# Shaping a nanobody around a histidine

A histidine on a helical stretch of the target, an SMI1/KNR4 family protein from Lachnospiraceae, sits at the center of this binding site. The starting nanobody surrounds it with framework residues and all three binding loops, CDR1 to CDR3. Every structure and outcome here is a model's prediction rather than an experimental result.

Target sequence: MIDELVLRYLSLSDKLRNGYKNSLGIASHTWNETLSRIIPVVPEAFRAIYGKIAGTYRNIGNQKYMDFVPGYRLIHIEELENEYHTLLHMLVLDDISEAEIRAIMPLLADGSSCYICYVETKNNEEAIFHYSPHEGLQMMHTSIELFFKTIIAFYQKGVFYLDQDGFLDYDFEQEGLIGAEYNPGIDYWTE

Starting nanobody: QVQLQESGGGLVQAGGSLRLSCAASGSIFSNYDMGWYRQAPGKLRELVAAIFPPGGTFYADSVKGRFTISRDNAKNTVYLQMNSLKAEDTAVYYCNAIHTRQTLLSAYWGQGTQVTVSS

Predicted complex (target, then binder):
Amino acid sequence: MIDELVLRYLSLSDKLRNGYKNSLGIASHTWNETLSRIIPVVPEAFRAIYGKIAGTYRNIGNQKYMDFVPGYRLIHIEELENEYHTLLHMLVLDDISEAEIRAIMPLLADGSSCYICYVETKNNEEAIFHYSPHEGLQMMHTSIELFFKTIIAFYQKGVFYLDQDGFLDYDFEQEGLIGAEYNPGIDYWTE
Amino acid sequence: QVQLQESGGGLVQAGGSLRLSCAASGSIFSNYDMGWYRQAPGKLRELVAAIFPPGGTFYADSVKGRFTISRDNAKNTVYLQMNSLKAEDTAVYYCNAIHTRQTLLSAYWGQGTQVTVSS
Repeated sequence: MIDELVLRYLSLSDKLRNGYKNSLGIASHTWNETLSRIIPVVPEAFRAIYGKIAGTYRNIGNQKYMDFVPGYRLIHIEELENEYHTLLHMLVLDDISEAEIRAIMPLLADGSSCYICYVETKNNEEAIFHYSPHEGLQMMHTSIELFFKTIIAFYQKGVFYLDQDGFLDYDFEQEGLIGAEYNPGIDYWTE
Repeated sequence: QVQLQESGGGLVQAGGSLRLSCAASGSIFSNYDMGWYRQAPGKLRELVAAIFPPGGTFYADSVKGRFTISRDNAKNTVYLQMNSLKAEDTAVYYCNAIHTRQTLLSAYWGQGTQVTVSS
């Protein structure tokens, strides 16, 4: 199920930006070993993604290929361990309660210190959160499947588009409306 | 457990340099991420630089190119070399150690060392 969503994302995003899928690379030979150093039981979401593609380096040469979604790159597997450690140092500042979180992994990163994170709760539920320094974690999706279904809808419905210079951009109002449709009851989409 | 002691703070003129040290007591220094944080009066504490067991580093944008973090595992010590100091670098600097386990966030803090940059 997640594998099909990842393939659909890759098809739609590459249709919008020719060459984008190739810019993500292919799975690193050591992707599972890298993830296992960070989290002992590798989540299916990470296997479905990094088992197919490598991600985007922070310093990618063609900046038109930076964004997995507007403002955020898929963290390259070779950078993931450093971004994970950076996230841990940020979380210490925000006094994030460990009682609710069993595991947290960065998935997407902006050009600064914000992340879109994969979270496993103590109740064995997954969720996708936005992290911002000093504001902390805010839930975006109640599953990785909803994350992908939501961003696929953004590509399909033209919420994501290219600006006049060929960079990925988005319709703020439509993102909120469609995001709330796919993620009912999640405050992130109504603000 | 880990105990941390910072040293090397003080008064320095703008454009000058200081080297902060953080000595860690404990047998498992190599299993910890080490970081420097700072807090100016009336401001939130912020991450300045960190160094990870695999050898990776992080620097805040405000200090990139001026500050360098390093560690000496034989001495259980982490350093912050601060060059081209500015008045806005004035703060109490704290050393921090975080165990690298995914499932728990536990941190040890030093008592802090004052850095004052005069203009």

Numbering runs sequentially along each chain, with no antibody scheme, making that histidine the target's His89. Every substitution is in the binder, and each variant is built on and compared with the best design so far, called the baseline.

## Asp33His

Next to the baseline, the Asp33His variant is predicted to bind far worse. In CDR1, Asp33 hydrogen-bonds to target His85 and rests against His85 and His89. With histidine there, the model cannot place the binder reliably. A small hydrogen-bond acceptor probably suits these rings better than another ring does.

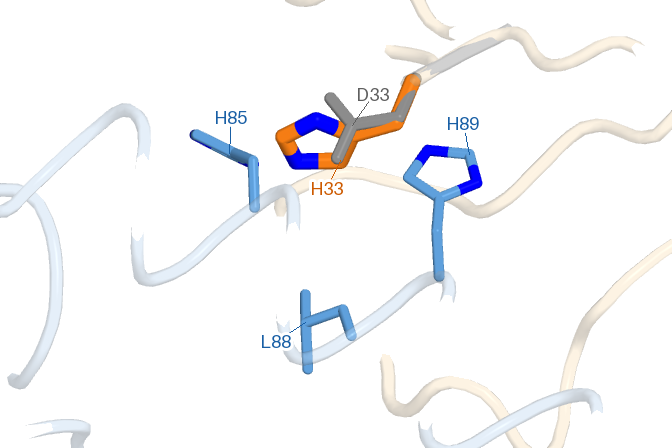
Asp33His laid onto the baseline pose, with the old side chain gray, the new one orange, and target His85, Leu88 and His89 blue. The close-ups each come from a single predicted structure, whose polar contacts are dashed; a bond that most other predictions lack is treated as absent in the text.

## Phe52Ser + Gln102Met + Leu105Trp

These substitutions render the binder far less potent in the prediction. Originally, Phe52 in CDR2 covers target Asn82, His85 and His89. In CDR3, Gln102 hydrogen-bonds to the target's Tyr84 and Ile104 backbone, while Leu105 meets target Leu88, Leu91 and Glu98. No dependable complex emerges, and no single substitution can be blamed.

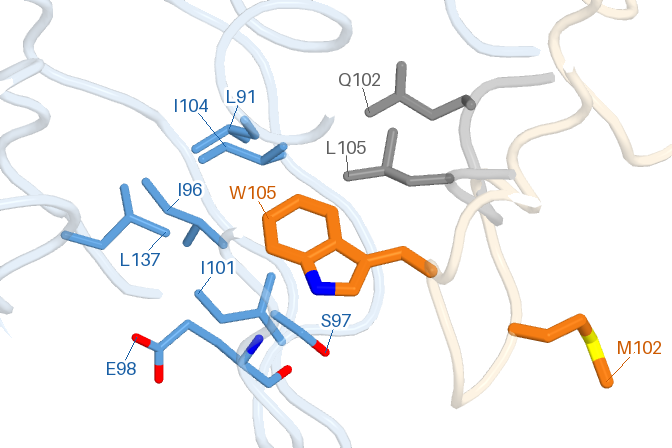
Leu105Trp and Gln102Met, with target residues including Leu91, Glu98 and Ile104.

## Gln102Arg

Bearing Gln102Arg, the nanobody is expected to bind less strongly. Glutamine's hydrogen bonds to target Tyr84 and Ile104 disappear, and arginine finds no lasting partner. The shorter, neutral amide seems to fit this polar spot better.

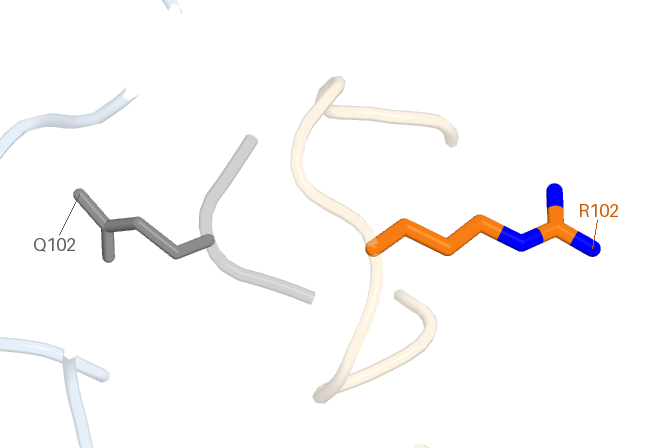
Gln102Arg, with the old binder laid onto the new pose.

## Phe58Val

With Phe58Val, binding drops, according to the model. The CDR2 ring lies across target Thr86 and Met90, whereas valine touches Asn82 instead. Binder Phe52 also trades target His89 for Glu81. Contacts gained elsewhere apparently cannot make up for the ring's coverage.

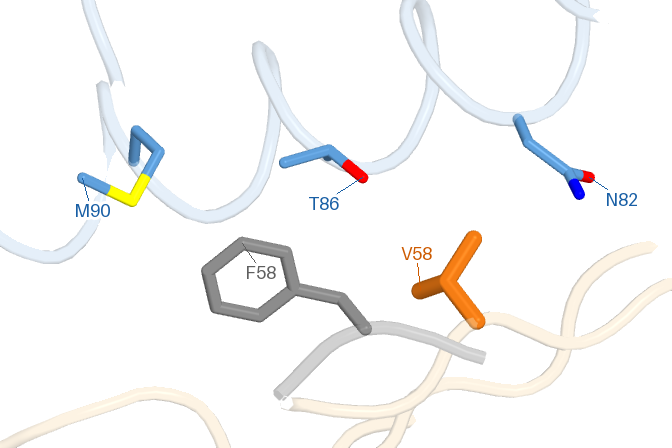
Phe58Val beside target Asn82, Thr86 and Met90.

## Met34Leu

Compared with the baseline, Met34Leu is predicted to bind about equally well. Either side chain at this CDR1 position only grazes target His89, which may explain the indifference, although binder Leu105 loses touch with target Leu88. The substitution is not kept.

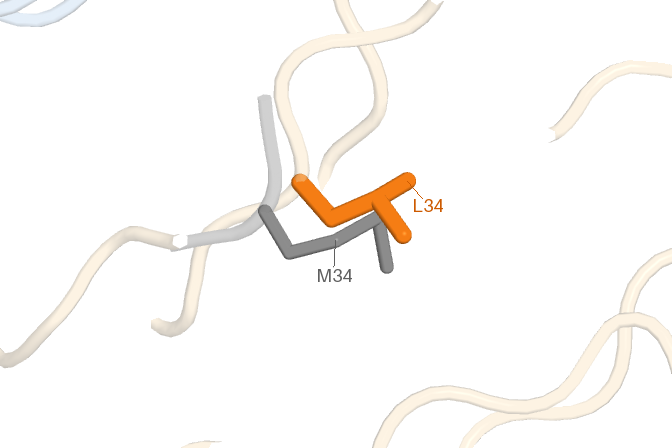
Met34Leu in close-up.

## Phe58Gln + Gln102Arg + Leu105Tyr

This combination leaves the binder with far lower predicted potency. It replaces the ring on target Thr86 and Met90, the amide bonded to target Tyr84, and the leucine against target Leu88 and Leu91. The resulting pose is too uncertain to interpret. Gln102Arg is unfavorable alone, but the others' shares are unknown.

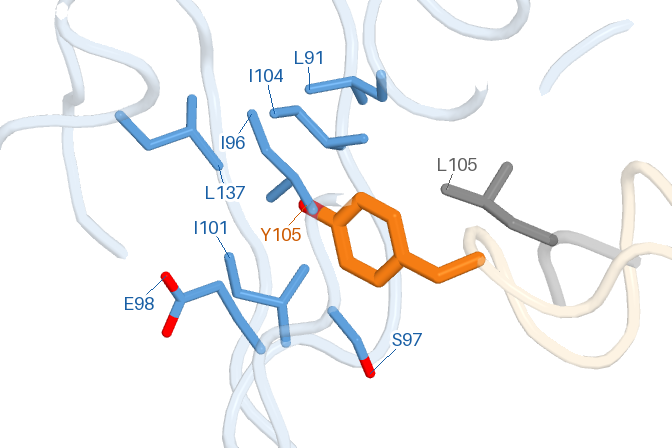
Leu105Tyr, with target residues including Leu91, Ser97 and Glu98.

## Phe52Val + Pro54Arg + Arg101Val

Carrying these substitutions, the nanobody binds less strongly in the model. Val52 keeps target His85 but gives up Asn82 and His89. In CDR2, where proline made little contact, Arg54 forms a salt bridge with target Glu81 but approaches the like-charged target Arg37. In CDR3, Val101 meets target Pro40, whereas arginine skimmed Tyr84. Lost aromatic packing and charge repulsion may outweigh the gains.

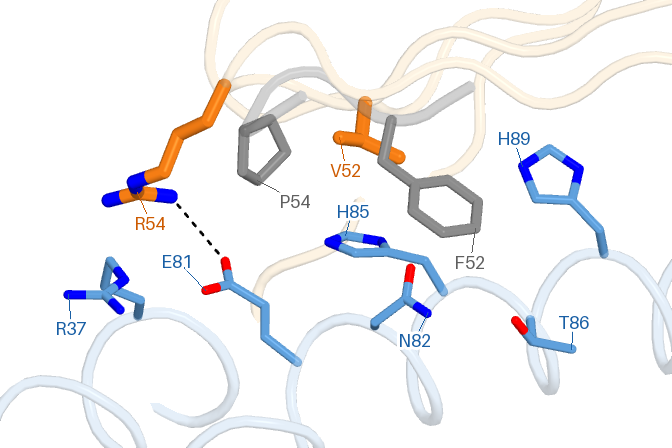
Phe52Val and Pro54Arg, with target residues including Arg37, Glu81, His85 and His89.

## Asp33Tyr

With Asp33Tyr, computed binding falls steeply. The aspartate that bonds to target His85 is gone, and no convincing binding mode takes its place. Tyrosine and histidine can both form hydrogen bonds, so their shared result suggests that small size, negative charge or both matter here.

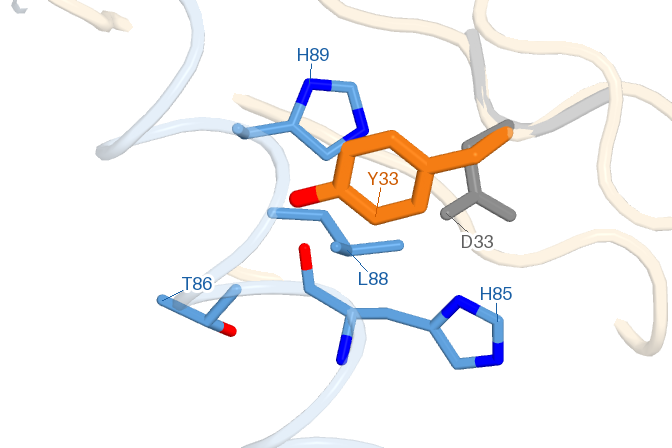
Asp33Tyr laid onto the baseline pose, beside target His85, Thr86, Leu88 and His89.

## Gly56Ser

Against the baseline, Gly56Ser is predicted to bind far worse. Gly56 in CDR2 only brushes target Asn82, and the variant has no trustworthy pose, so contacts do not explain the loss. The loop may need a backbone shape that glycine adopts more easily than serine.

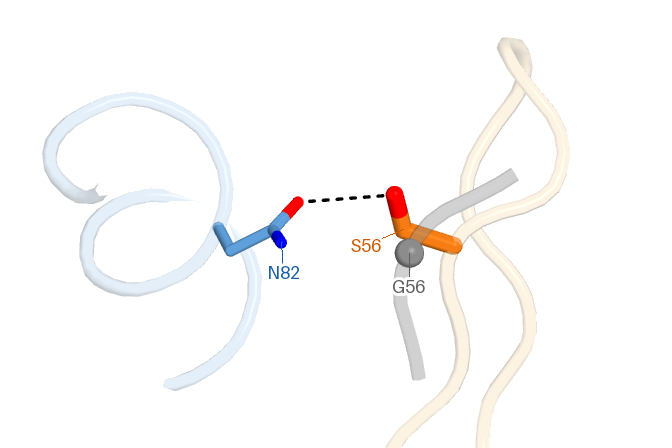
Gly56Ser beside target Asn82.

## Gln102Met + Leu104Glu + Ser106Lys

Together, these CDR3 substitutions make the binder less potent in the model. Met102 lies against target Ala103 and Ile104 but lacks glutamine's hydrogen bonds. Binder positions 104 and 106 have no consistent target partner before or after. Elsewhere, binder Phe58 loses target Met90, and binder Leu105 loses target Leu88. The starting design remains the baseline.

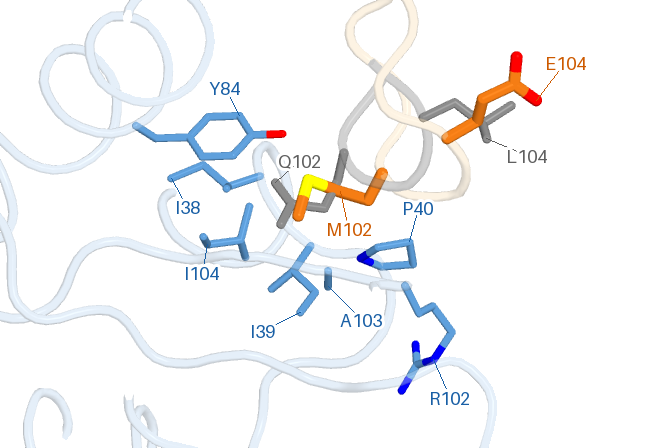
Gln102Met and Leu104Glu, with target residues including Tyr84, Ala103 and Ile104.

## Phe58Tyr + Arg101Val + Leu105Ile

Bearing these substitutions, the nanobody is predicted to bind more strongly. Tyr58 preserves ring packing on target Thr86 and Met90. Val101 makes no persistent contact, replacing an arginine that hardly reached target Tyr84. Ile105 keeps leucine's partners, target Leu88, Leu91 and Glu98, and adds a hydrogen bond from its own backbone to Glu98.

Retaining the packing while adding a bond plausibly helps, though no substitution is isolated. All three enter the baseline.

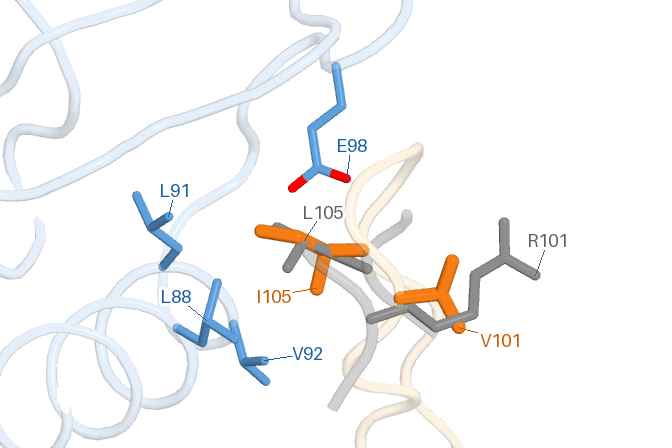
Leu105Ile and Arg101Val, with target Leu88, Leu91, Val92 and Glu98.

## Thr100Val

With Thr100Val, binding rises, according to the model. Threonine at this CDR3 position leans on target His85, while valine leans on Leu88. Exchanging a hydroxyl for a methyl preserves size and probably suits that nonpolar neighbor. Val100 is carried forward.

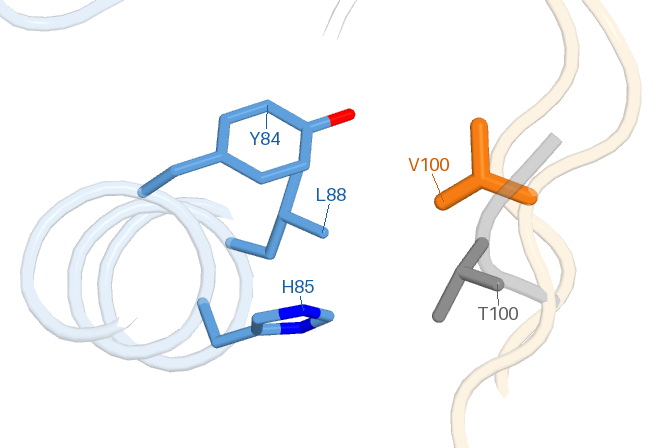
Thr100Val beside target Tyr84, His85 and Leu88.

## Gly35Phe

Next to the baseline, Gly35Phe has far worse predicted binding. Gly35 in CDR1 lies just within reach of target His89, and with phenylalanine the model settles on no reliable arrangement. A bulky ring likely crowds the space that the histidine occupies.

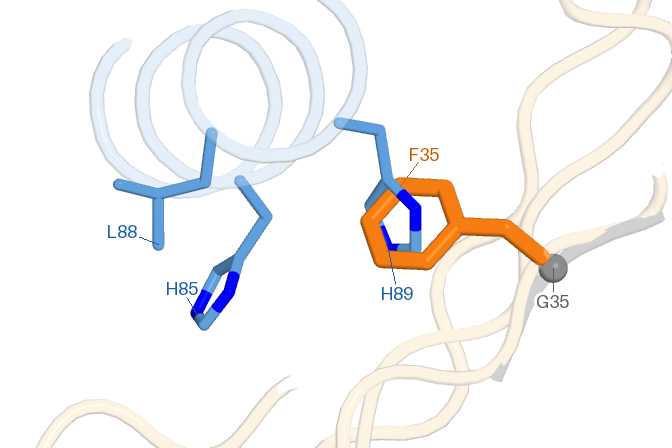
Gly35Phe laid onto the baseline pose, beside target His85, Leu88 and His89.

## Pro54Asn

Pro54Asn renders the binder more potent in the prediction. Proline scarcely reaches target Glu81, whereas asparagine hydrogen-bonds to target Asn82. Binder Pro53 also settles against target His85, though binder Thr103 loses its packing on target Arg102. A neutral amide may suit this edge because it bonds without bringing positive charge near target Arg37. Asn54 joins the baseline.

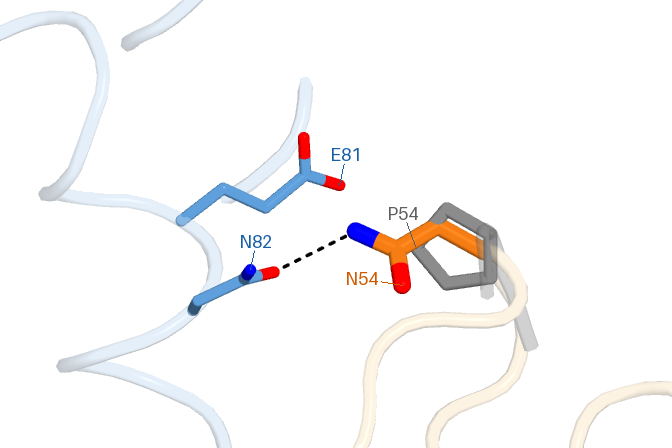
Pro54Asn beside target Glu81 and Asn82.

## Ile105Asp

Carrying Ile105Asp, the nanobody is expected to bind less strongly. In the current baseline, Ile105 nestles against target Leu88 and Ser97, while aspartate merely skims Glu98. Binder Asp33 also loses a hydrogen bond to target His89, and binder Tyr37 loses packing on target His89 and Val92. A carboxylate seems ill matched to a greasy patch bordered by glutamate. Ile105 stays.

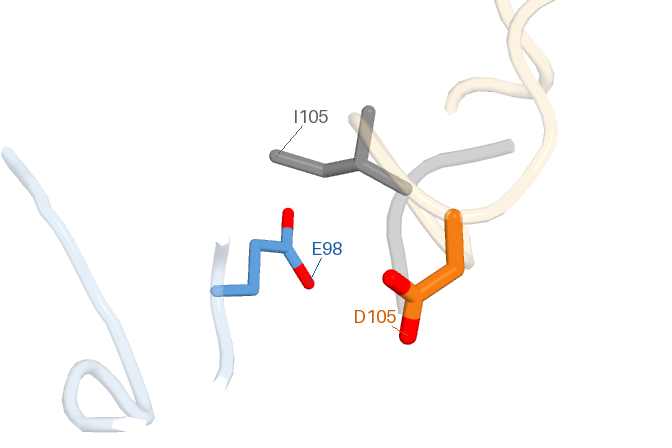
Ile105Asp beside target Glu98, with the old binder laid onto the new pose.

## Pro54Asn + Phe58Tyr + Thr100Val + Arg101Val + Leu105Ile

The best design carries these five substitutions. It is predicted to bind far better than the starting nanobody, with a confidently modelled interface.

Final sequence: QVQLQESGGGLVQAGGSLRLSCAASGSIFSNYDMGWYRQAPGKLRELVAAIFPNGGTYYADSVKGRFTISRDNAKNTVYLQMNSLKAEDTAVYYCNAIHVVQTLISAYWGQGTQVTVSS

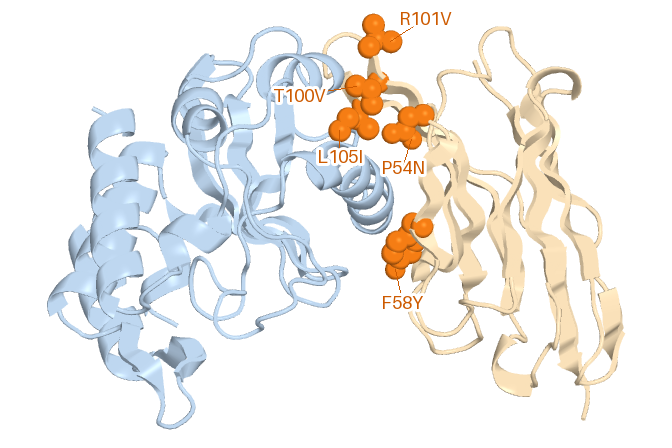
The whole final complex, with the target pale blue, the binder pale orange, and side chains that differ from the start as orange spheres.

## What this target wants from a binder

The predictions favor a snug enclosure for target His85 and His89. The binder's small, acidic Asp33 hydrogen-bonds to both, its aromatic Phe52 covers them, and its framework Tyr37 bonds to His89. Nearby, they favor an aromatic ring at binder position 58, over target Thr86 and Met90, and a neutral amide at binder position 54, facing target Asn82.

The target's Leu88 and Val92 call for nonpolar partners. Binder Ile98, Val100 and Ile105 gather around the leucine, while binder Ala107 and Trp109 help cover the valine.

The predictions argue against rings at binder positions 33 and 35, replacing Gly56, and an acid at 105. Gln102 is also worth keeping: every variant replacing it fares worse, although it is not among the final design's main contacts.